User: The target is a phage baseplate protein from Vibrio, possibly just one domain of it: MIGVDPDTGRMLKGLSLALSQASRALATPLGTKEKDRNYGSQVPDTLGEPASPHGRMILINRIFRTFRNPNNGLQQLKAKKVTALIVGTGYHTSVKVEYKGSEYEVQV

The starting design is an 89-residue minibinder: MNRKEREDLALRMKDSAMRDVGKRKDLDDKRFLRRVRRRLKRIADKLTPKFAKARKKVEKVIKDINKFRSPGALFDKLEDAYQDFLANL

Predicted complex (target, then binder):
């Protein structure tokens, strides 16, 4: 599978493309992509609020939902585990994903 | 079980057990632990074969409920099961 890195304009394929697509979907608020309103995630909504134990659990759920959203095109990745640490008023968050039998970290 | 029912079950796991455990300062209250065990049993009974790994993790917590040294240790094991369930919705 081949695609274009929206930040650099260079061609991406395989793992690099899959991880880039995950980062992009997680960072894009639902309803903001002009011709694809079902693309993206509710993760930015949670990250925009002060961190809390309740918000942390919402964040974890929203990250997994991002990978389940068929409009995000993340079918080559399986989200396995979210690490979400409350640091001050924010979160330090990553998700472990599986791609072709190997695990990788995507920063959120 | 359909997707909505699966999502509702995930919410029950989070709200009925994990939230209450997360608020605890210790696990000295055996009545509390019996209540958590009962809630987890109901959740485990509803986890279908698709969620066998998550069910086994919940059943392990039920079996070991009196062996946890702290609310944090119990919470972490519940969260591990919860995330496995979310990963397979």
């Amino acid at each position: 599978m081949i695609g274009v890195d929206p930040d650099t304009g260079r061609m991406l394929k395989g793992l690099s493309l899959a991880l880039s697509q995950a980062s992009r979907a997680l960072a894009t608020p639902l309803g903001t992509k002009e011709k694809d309103r079902n693309y993206g995630s509710q993760v930015p909504d949670t990250l925009g609020e002060p961190a809390s134990p309740h918000g942390r659990m919402i964040l974890i759920n929203r990250i997994f939902r991002t990978f389940r959203n068929p409009n995000n095109g993340l079918q080559q990745l399986k989200a396995k585990k979210v690490t979400a640490l409350i640091v001050g008023t924010g979160y330090h968050t990553s998700v472990k994903v599986e791609y072709k039998g190997s695990e990788y970290e995507v920063q959120v | 079980m359909n997707r909505k029912e699966r999502e509702d079950l995930a919410l029950r796991m989070k709200d009925s057990a994990m939230r209450d455990v997360g608020k605890r300062k210790d696990l000295d209250d055996k009545r509390f632990l019996r209540r958590v065990r009962r809630r987890l049993k109901r959740i485990a009974d509803k986890l279908t074969p698709k969620f066998a790994k998550a069910r086994k993790k919940v059943e392990k917590v039920i079996k070991d409920i009196n062996k946890f040294r702290s609310p944090g240790a119990l919470f972490d094991k519940l969260e591990d099961a919860y995330q496995d369930f979310l990963a397979n919705l």

How does it sit?

Model: Mainly on its fourth helix. Binder E79 forms a salt bridge with target R56, Y82 rests on target M57, and Q83, L86 and A87 gather around target F64. The binder's tail reaches target R68 and K78, while K14 and M18 in its first helix also meet target M57. All structures and outcomes here are computed by comparing predicted interfaces, not measured.

User: The first round is A10I+D20E, at first-helix positions with no steady target contact. What happens?

Model: Predicted affinity rises, and this becomes the parent, the design that further mutations build on. Neither new side chain holds on to the target, so contacts don't explain the gain.

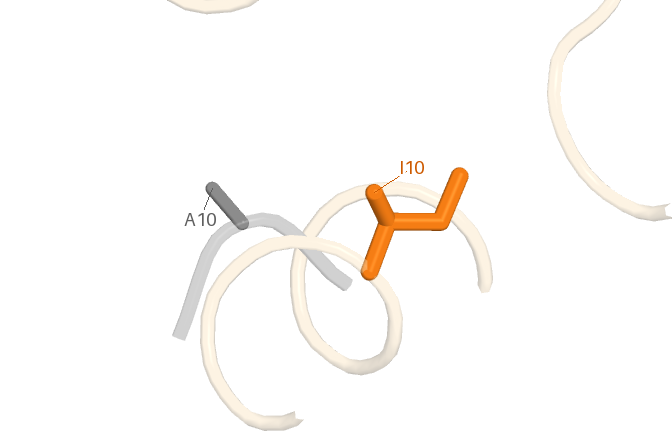
A10I, with no target residue near enough to draw; close-ups show old side chains in gray, new ones in orange and target residues in blue. Each close-up shows one of several predicted models, with close polar atoms joined by dashes; the text counts only contacts that most of the models share.

User: What about F75Q+L89M? F75, in the fourth helix, lies against target M57, and the terminal L89 against target R68.

Model: The pair ranks far worse. Q75 makes no steady contact, M89 moves onto target N61, and the binder shifts, pulling Q83 off target I60 and F64. That disrupted packing may be the cost, though either mutation could cause it.

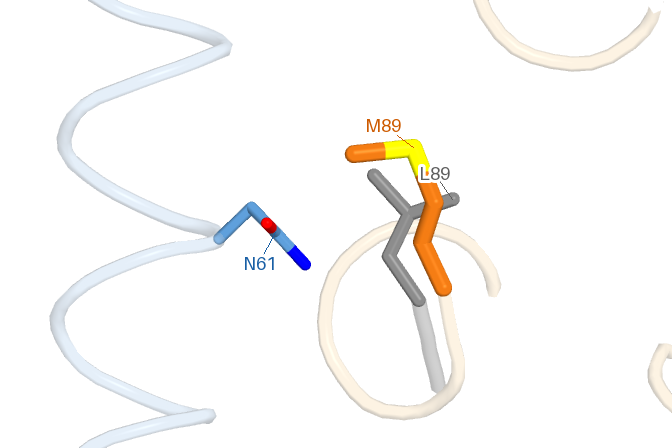
L89M beside target N61, with the old binder superimposed on the new pose.

User: And L11E+L86A? L11, in the first helix, has no steady partner, while L86 covers target N61 and F64.

Model: A large predicted loss follows, even though E11 gains a hydrogen bond to target N61 and a salt bridge to target R65. A86 still meets target F64 but not N61. Perhaps the polar additions cannot repay the lost leucine bulk.

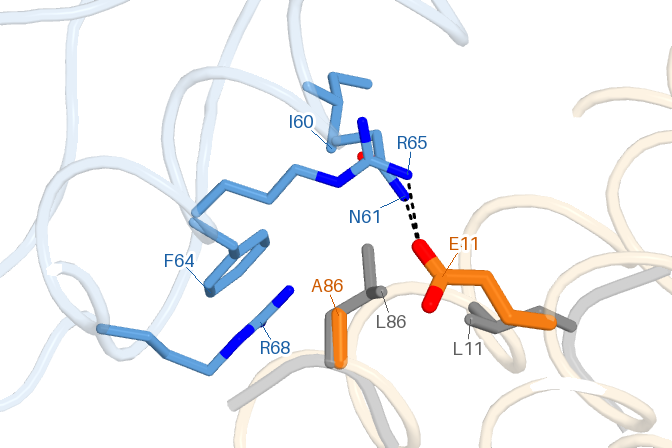
L86A and L11E with target I60, N61, F64, R65 and R68.

User: N88L+L89T changes the tail, where N88 hydrogen-bonds to target K78 and L89 leans on target R68. How does it fare?

Model: Predicted affinity falls sharply. L88 cannot hydrogen-bond through its side chain and only grazes target K78, while T89 trades packing on target R68 for a backbone hydrogen bond. Either loss could matter.

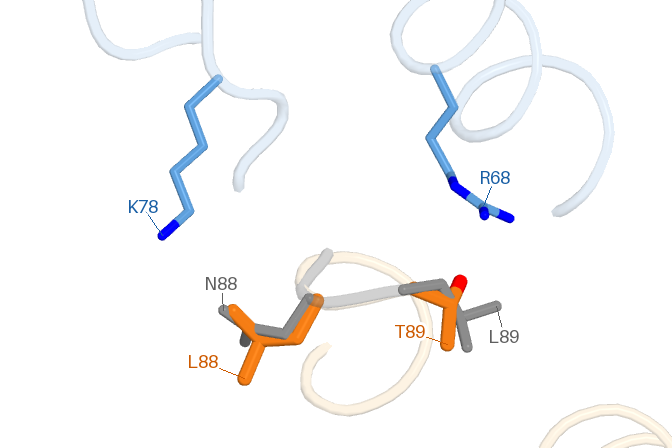
L89T and N88L with target R68 and K78.

User: What does E79A+D80W do? Binder E79 pairs with target R56, and binder D80 with target K81.

Model: It ranks far worse, and no reliable pose emerges. Both acids are gone, so lost charge pairing is a plausible cause, though the bulky tryptophan could contribute.

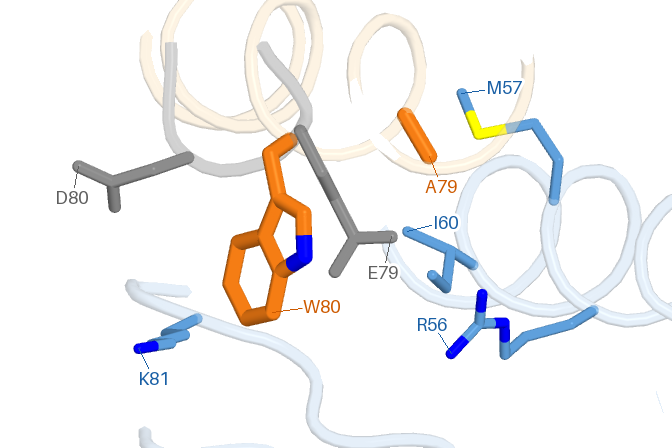
E79A and D80W with target R56, M57, I60 and K81.

User: And E79A+L86V, at the residues bridging to target R56 and covering target N61 and F64?

Model: This is a much poorer predicted binder, again with an uncertain placement. Both E79A variants point to the salt bridge, but neither isolates it, and valine is shorter and less suited to helices than leucine.

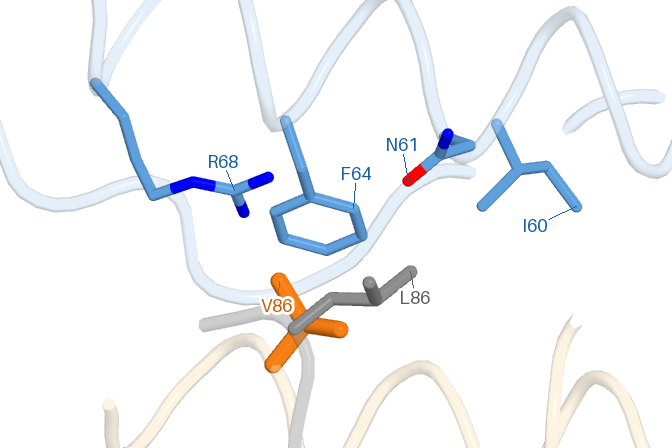
L86V with target I60, N61, F64 and R68.

User: What about D15Q alone? D15, in the first helix, just brushes target M57.

Model: Predicted affinity increases, and D15Q joins the parent. Q15 has no steady contact itself, but binder E7 now pairs with target R65, K14 meets target M57 and M18 meets target H54, while F75 leaves target M57. Removing a charge beside that greasy methionine may help the helix settle.

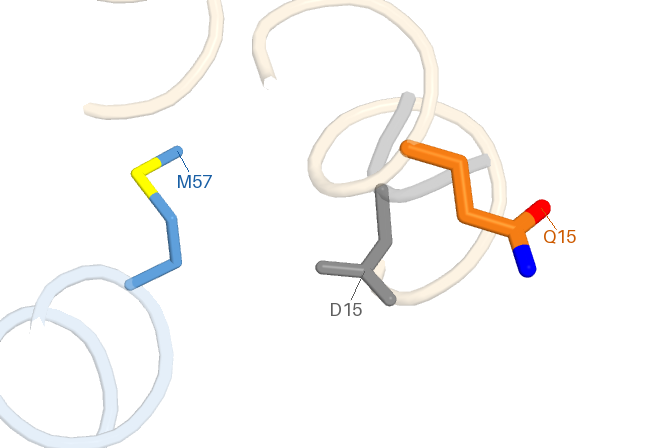
D15Q near target M57.

User: How does L86H do? L86 now touches target I60, N61 and F64, and its backbone bonds to target R68.

Model: It brings a steep predicted loss. H86 keeps those partners except target I60, and the first-helix contacts just gained disappear. The rigid ring probably fits this spot less well than leucine's compact fork.

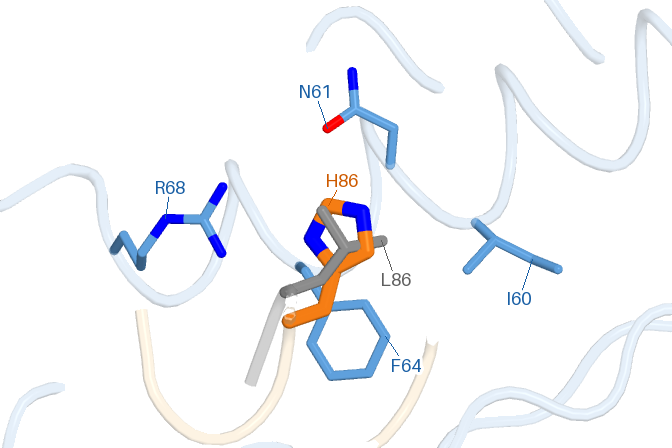
L86H with target I60, N61, F64 and R68.

User: Consider E79T+A87S. Binder E79 bridges to target R56, and A87 sits on target F64 with a backbone bond to target K78.

Model: Predicted affinity drops a long way. T79 only skims target R56 and I60, while S87 stays on target F64 and bonds to the backbone of target A79. The missing salt bridge is again a suspect, since threonine is short and uncharged.

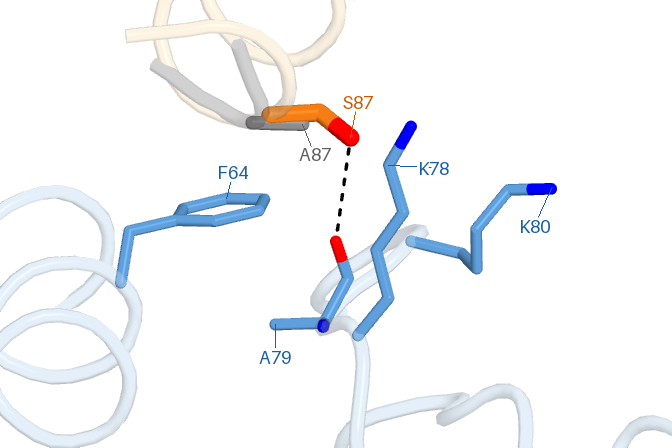
A87S with target F64, K78, A79 and K80.

User: And K14R+A17L in the first helix? K14 rests on target M57, which A17 hardly reaches.

Model: That ranks far below the parent. Neither replacement holds a contact, and binder M18 leaves target H54. The larger side chains may unsettle the helix, but the contacts give no firm explanation.

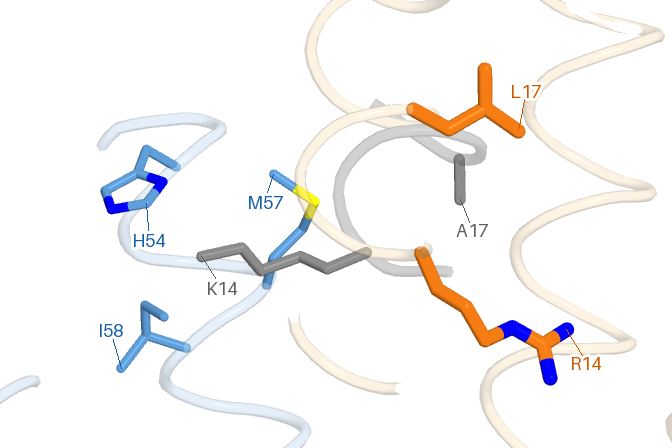
K14R and A17L with target H54, M57 and I58.

User: What of D26K+L86N? D26 is a loop residue without steady target contact, and L86 lies across target I60, N61 and F64.

Model: Predicted affinity is about unchanged, so the parent stays. In a shifted pose, N86 packs against target N61 and F64 and hydrogen-bonds to that N61, while K26 stays uninvolved. Asparagine is forked much like leucine, so shape may count here more than greasiness, although D26K could mask a cost.

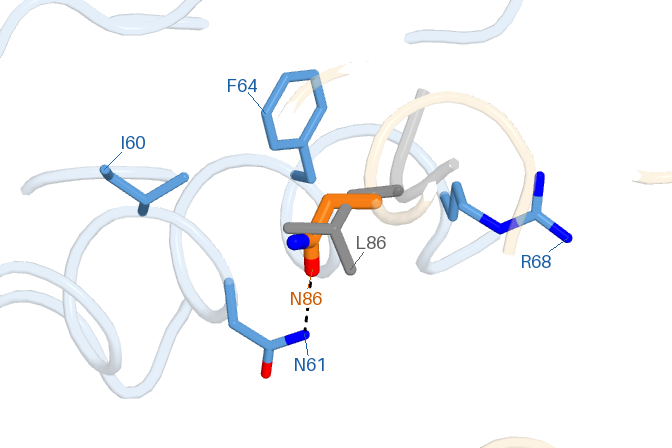
L86N with target I60, N61, F64 and R68.

User: How about E20K+A87R? E20 has no steady partner, and A87 nestles against target F64.

Model: The predicted loss is large. R87 adds hydrogen bonds to the backbone of target A79 and K80, but the binder moves, bringing its K14 close to target R56. Extra bulk and positive charge probably suit this basic surface poorly.

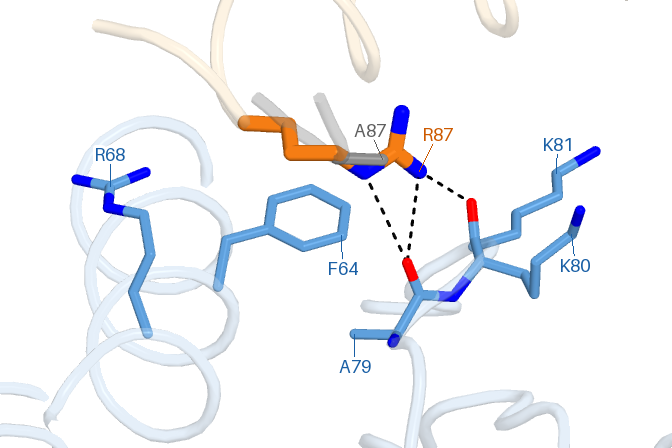
A87R with target F64, R68, A79, K80 and K81.

User: What happens with Y82P? Binder Y82 lies on target M57 and hydrogen-bonds to its backbone.

Model: Predicted affinity decreases steeply, with no trustworthy pose. Proline removes both the ring and the hydroxyl, and it likely distorts the main binding helix too.

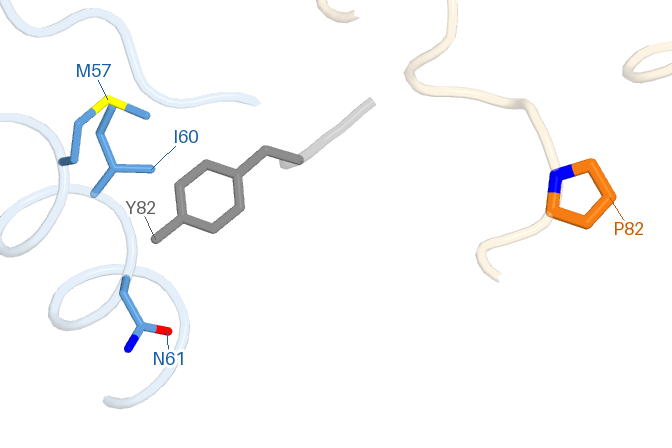
Y82P superimposed on the parent's pose, with target M57, I60 and N61.

User: And A17V+Y82R, at one residue that grazes target M57 and another that packs and bonds there?

Model: It also ranks far worse and cannot be placed with confidence. Arginine suits helices, so this hints that the tyrosine itself matters, though A17V may share the blame.

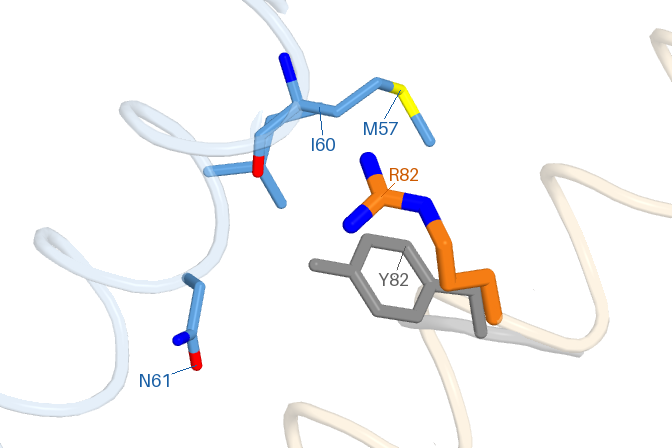
Y82R superimposed on the parent's pose, with target M57, I60 and N61.

User: What about E20D+A87S? E20 makes no steady contact, while A87 touches target F64 and K78.

Model: It is a poorer predicted binder. S87 bonds to the backbone of target A79 but leaves target F64, and binder Y82 stops packing on target M57. The loss is milder than with E79T+A87S, which fits a cost for losing E79 without proving it.

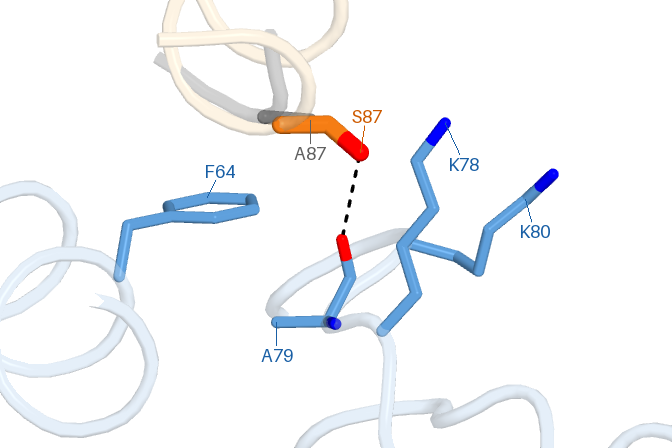
A87S with target F64, K78, A79 and K80.

User: And A87I alone, replacing that same alanine against target F64?

Model: Predicted affinity falls. I87 packs on target F64 and K80, but the backbone bond to target K78 goes, as do several first-helix contacts. Alanine's small size probably lets the helix end sit close.

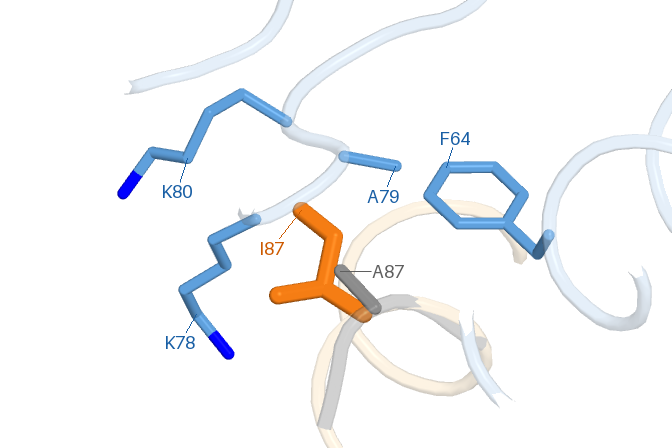
A87I with target F64, K78, A79 and K80.

User: How does E7K+L89I fare? E7 forms a salt bridge with target R65, and L89 rests on target R68.

Model: It ranks about level with the parent and is not kept. K7 loses the salt bridge, while I89 preserves the packing on target R68. That suggests the bridge is dispensable and isoleucine can stand in for leucine.

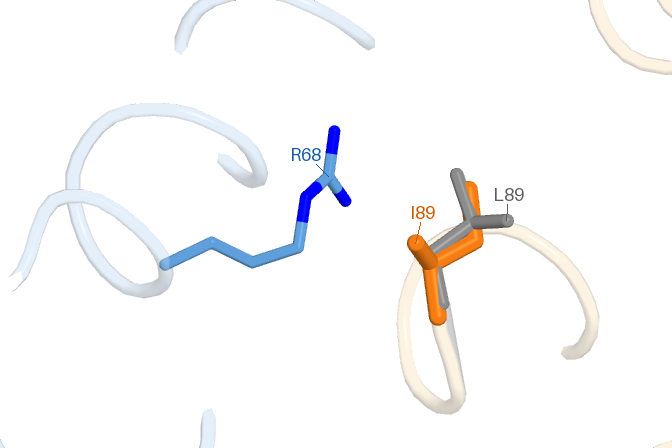
L89I beside target R68.

User: What about R3E+F75Y? Neither R3, in the first helix, nor F75, in the fourth, has a steady target contact in this parent.

Model: This is a predicted gain, and both mutations are kept. Y75 lightly touches target P53, R56 and M57, and E3 has no steady partner. Binder L11 and Q15 settle on target N61 and M57 as the contacts gained with D15Q fade. Reduced positive charge or the new hydroxyl might help, but the two cannot be separated.

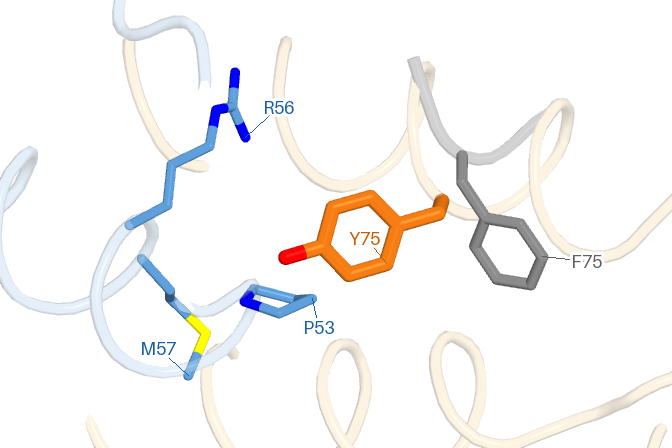
F75Y with target P53, R56 and M57.

User: Which design comes out best overall?

Model: The one carrying R3E+A10I+D15Q+D20E+F75Y. It ranks far better than the start and has a confidently predicted interface: MNEKEREDLILRMKQSAMREVGKRKDLDDKRFLRRVRRRLKRIADKLTPKFAKARKKVEKVIKDINKFRSPGALYDKLEDAYQDFLANL

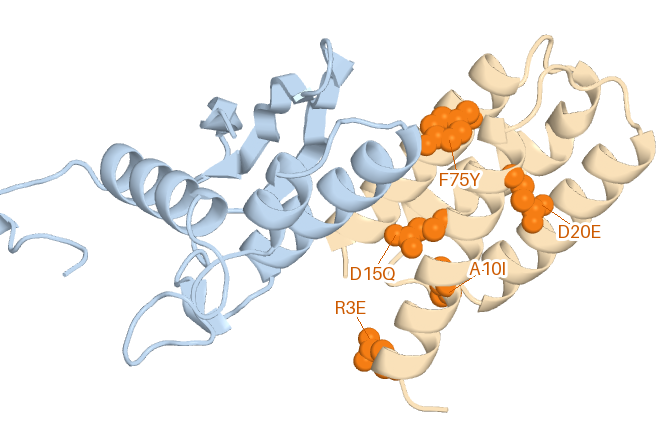
The final complex, with the target in pale blue, the binder in pale orange and side chains that differ from the start as orange spheres.

User: So what does this target want from a binder?

Model: The predictions favor an intact helix laid across target M57, I60, N61 and F64, with acids at binder 79 and 80 facing target R56 and K81, though neither acid is tested alone. They favor tyrosine at binder 82 on target M57, a leucine-shaped side chain at 86, where asparagine seems tolerated, and a small alanine at 87. Leucine or isoleucine suits binder 89, against target R68. Binder Q83 is never mutated, but it packs centrally and bonds to the backbone of target V82. In the first helix, L11, M18 and a neutral Q15 line target N61 and M57.

The predictions argue against proline in the binding helix, histidine at binder 86, larger residues at 87 and removing the acids. New hydrogen bonds alone guarantee nothing, and every predicted gain comes from the margins of the interface or beyond, with its central residues left in place.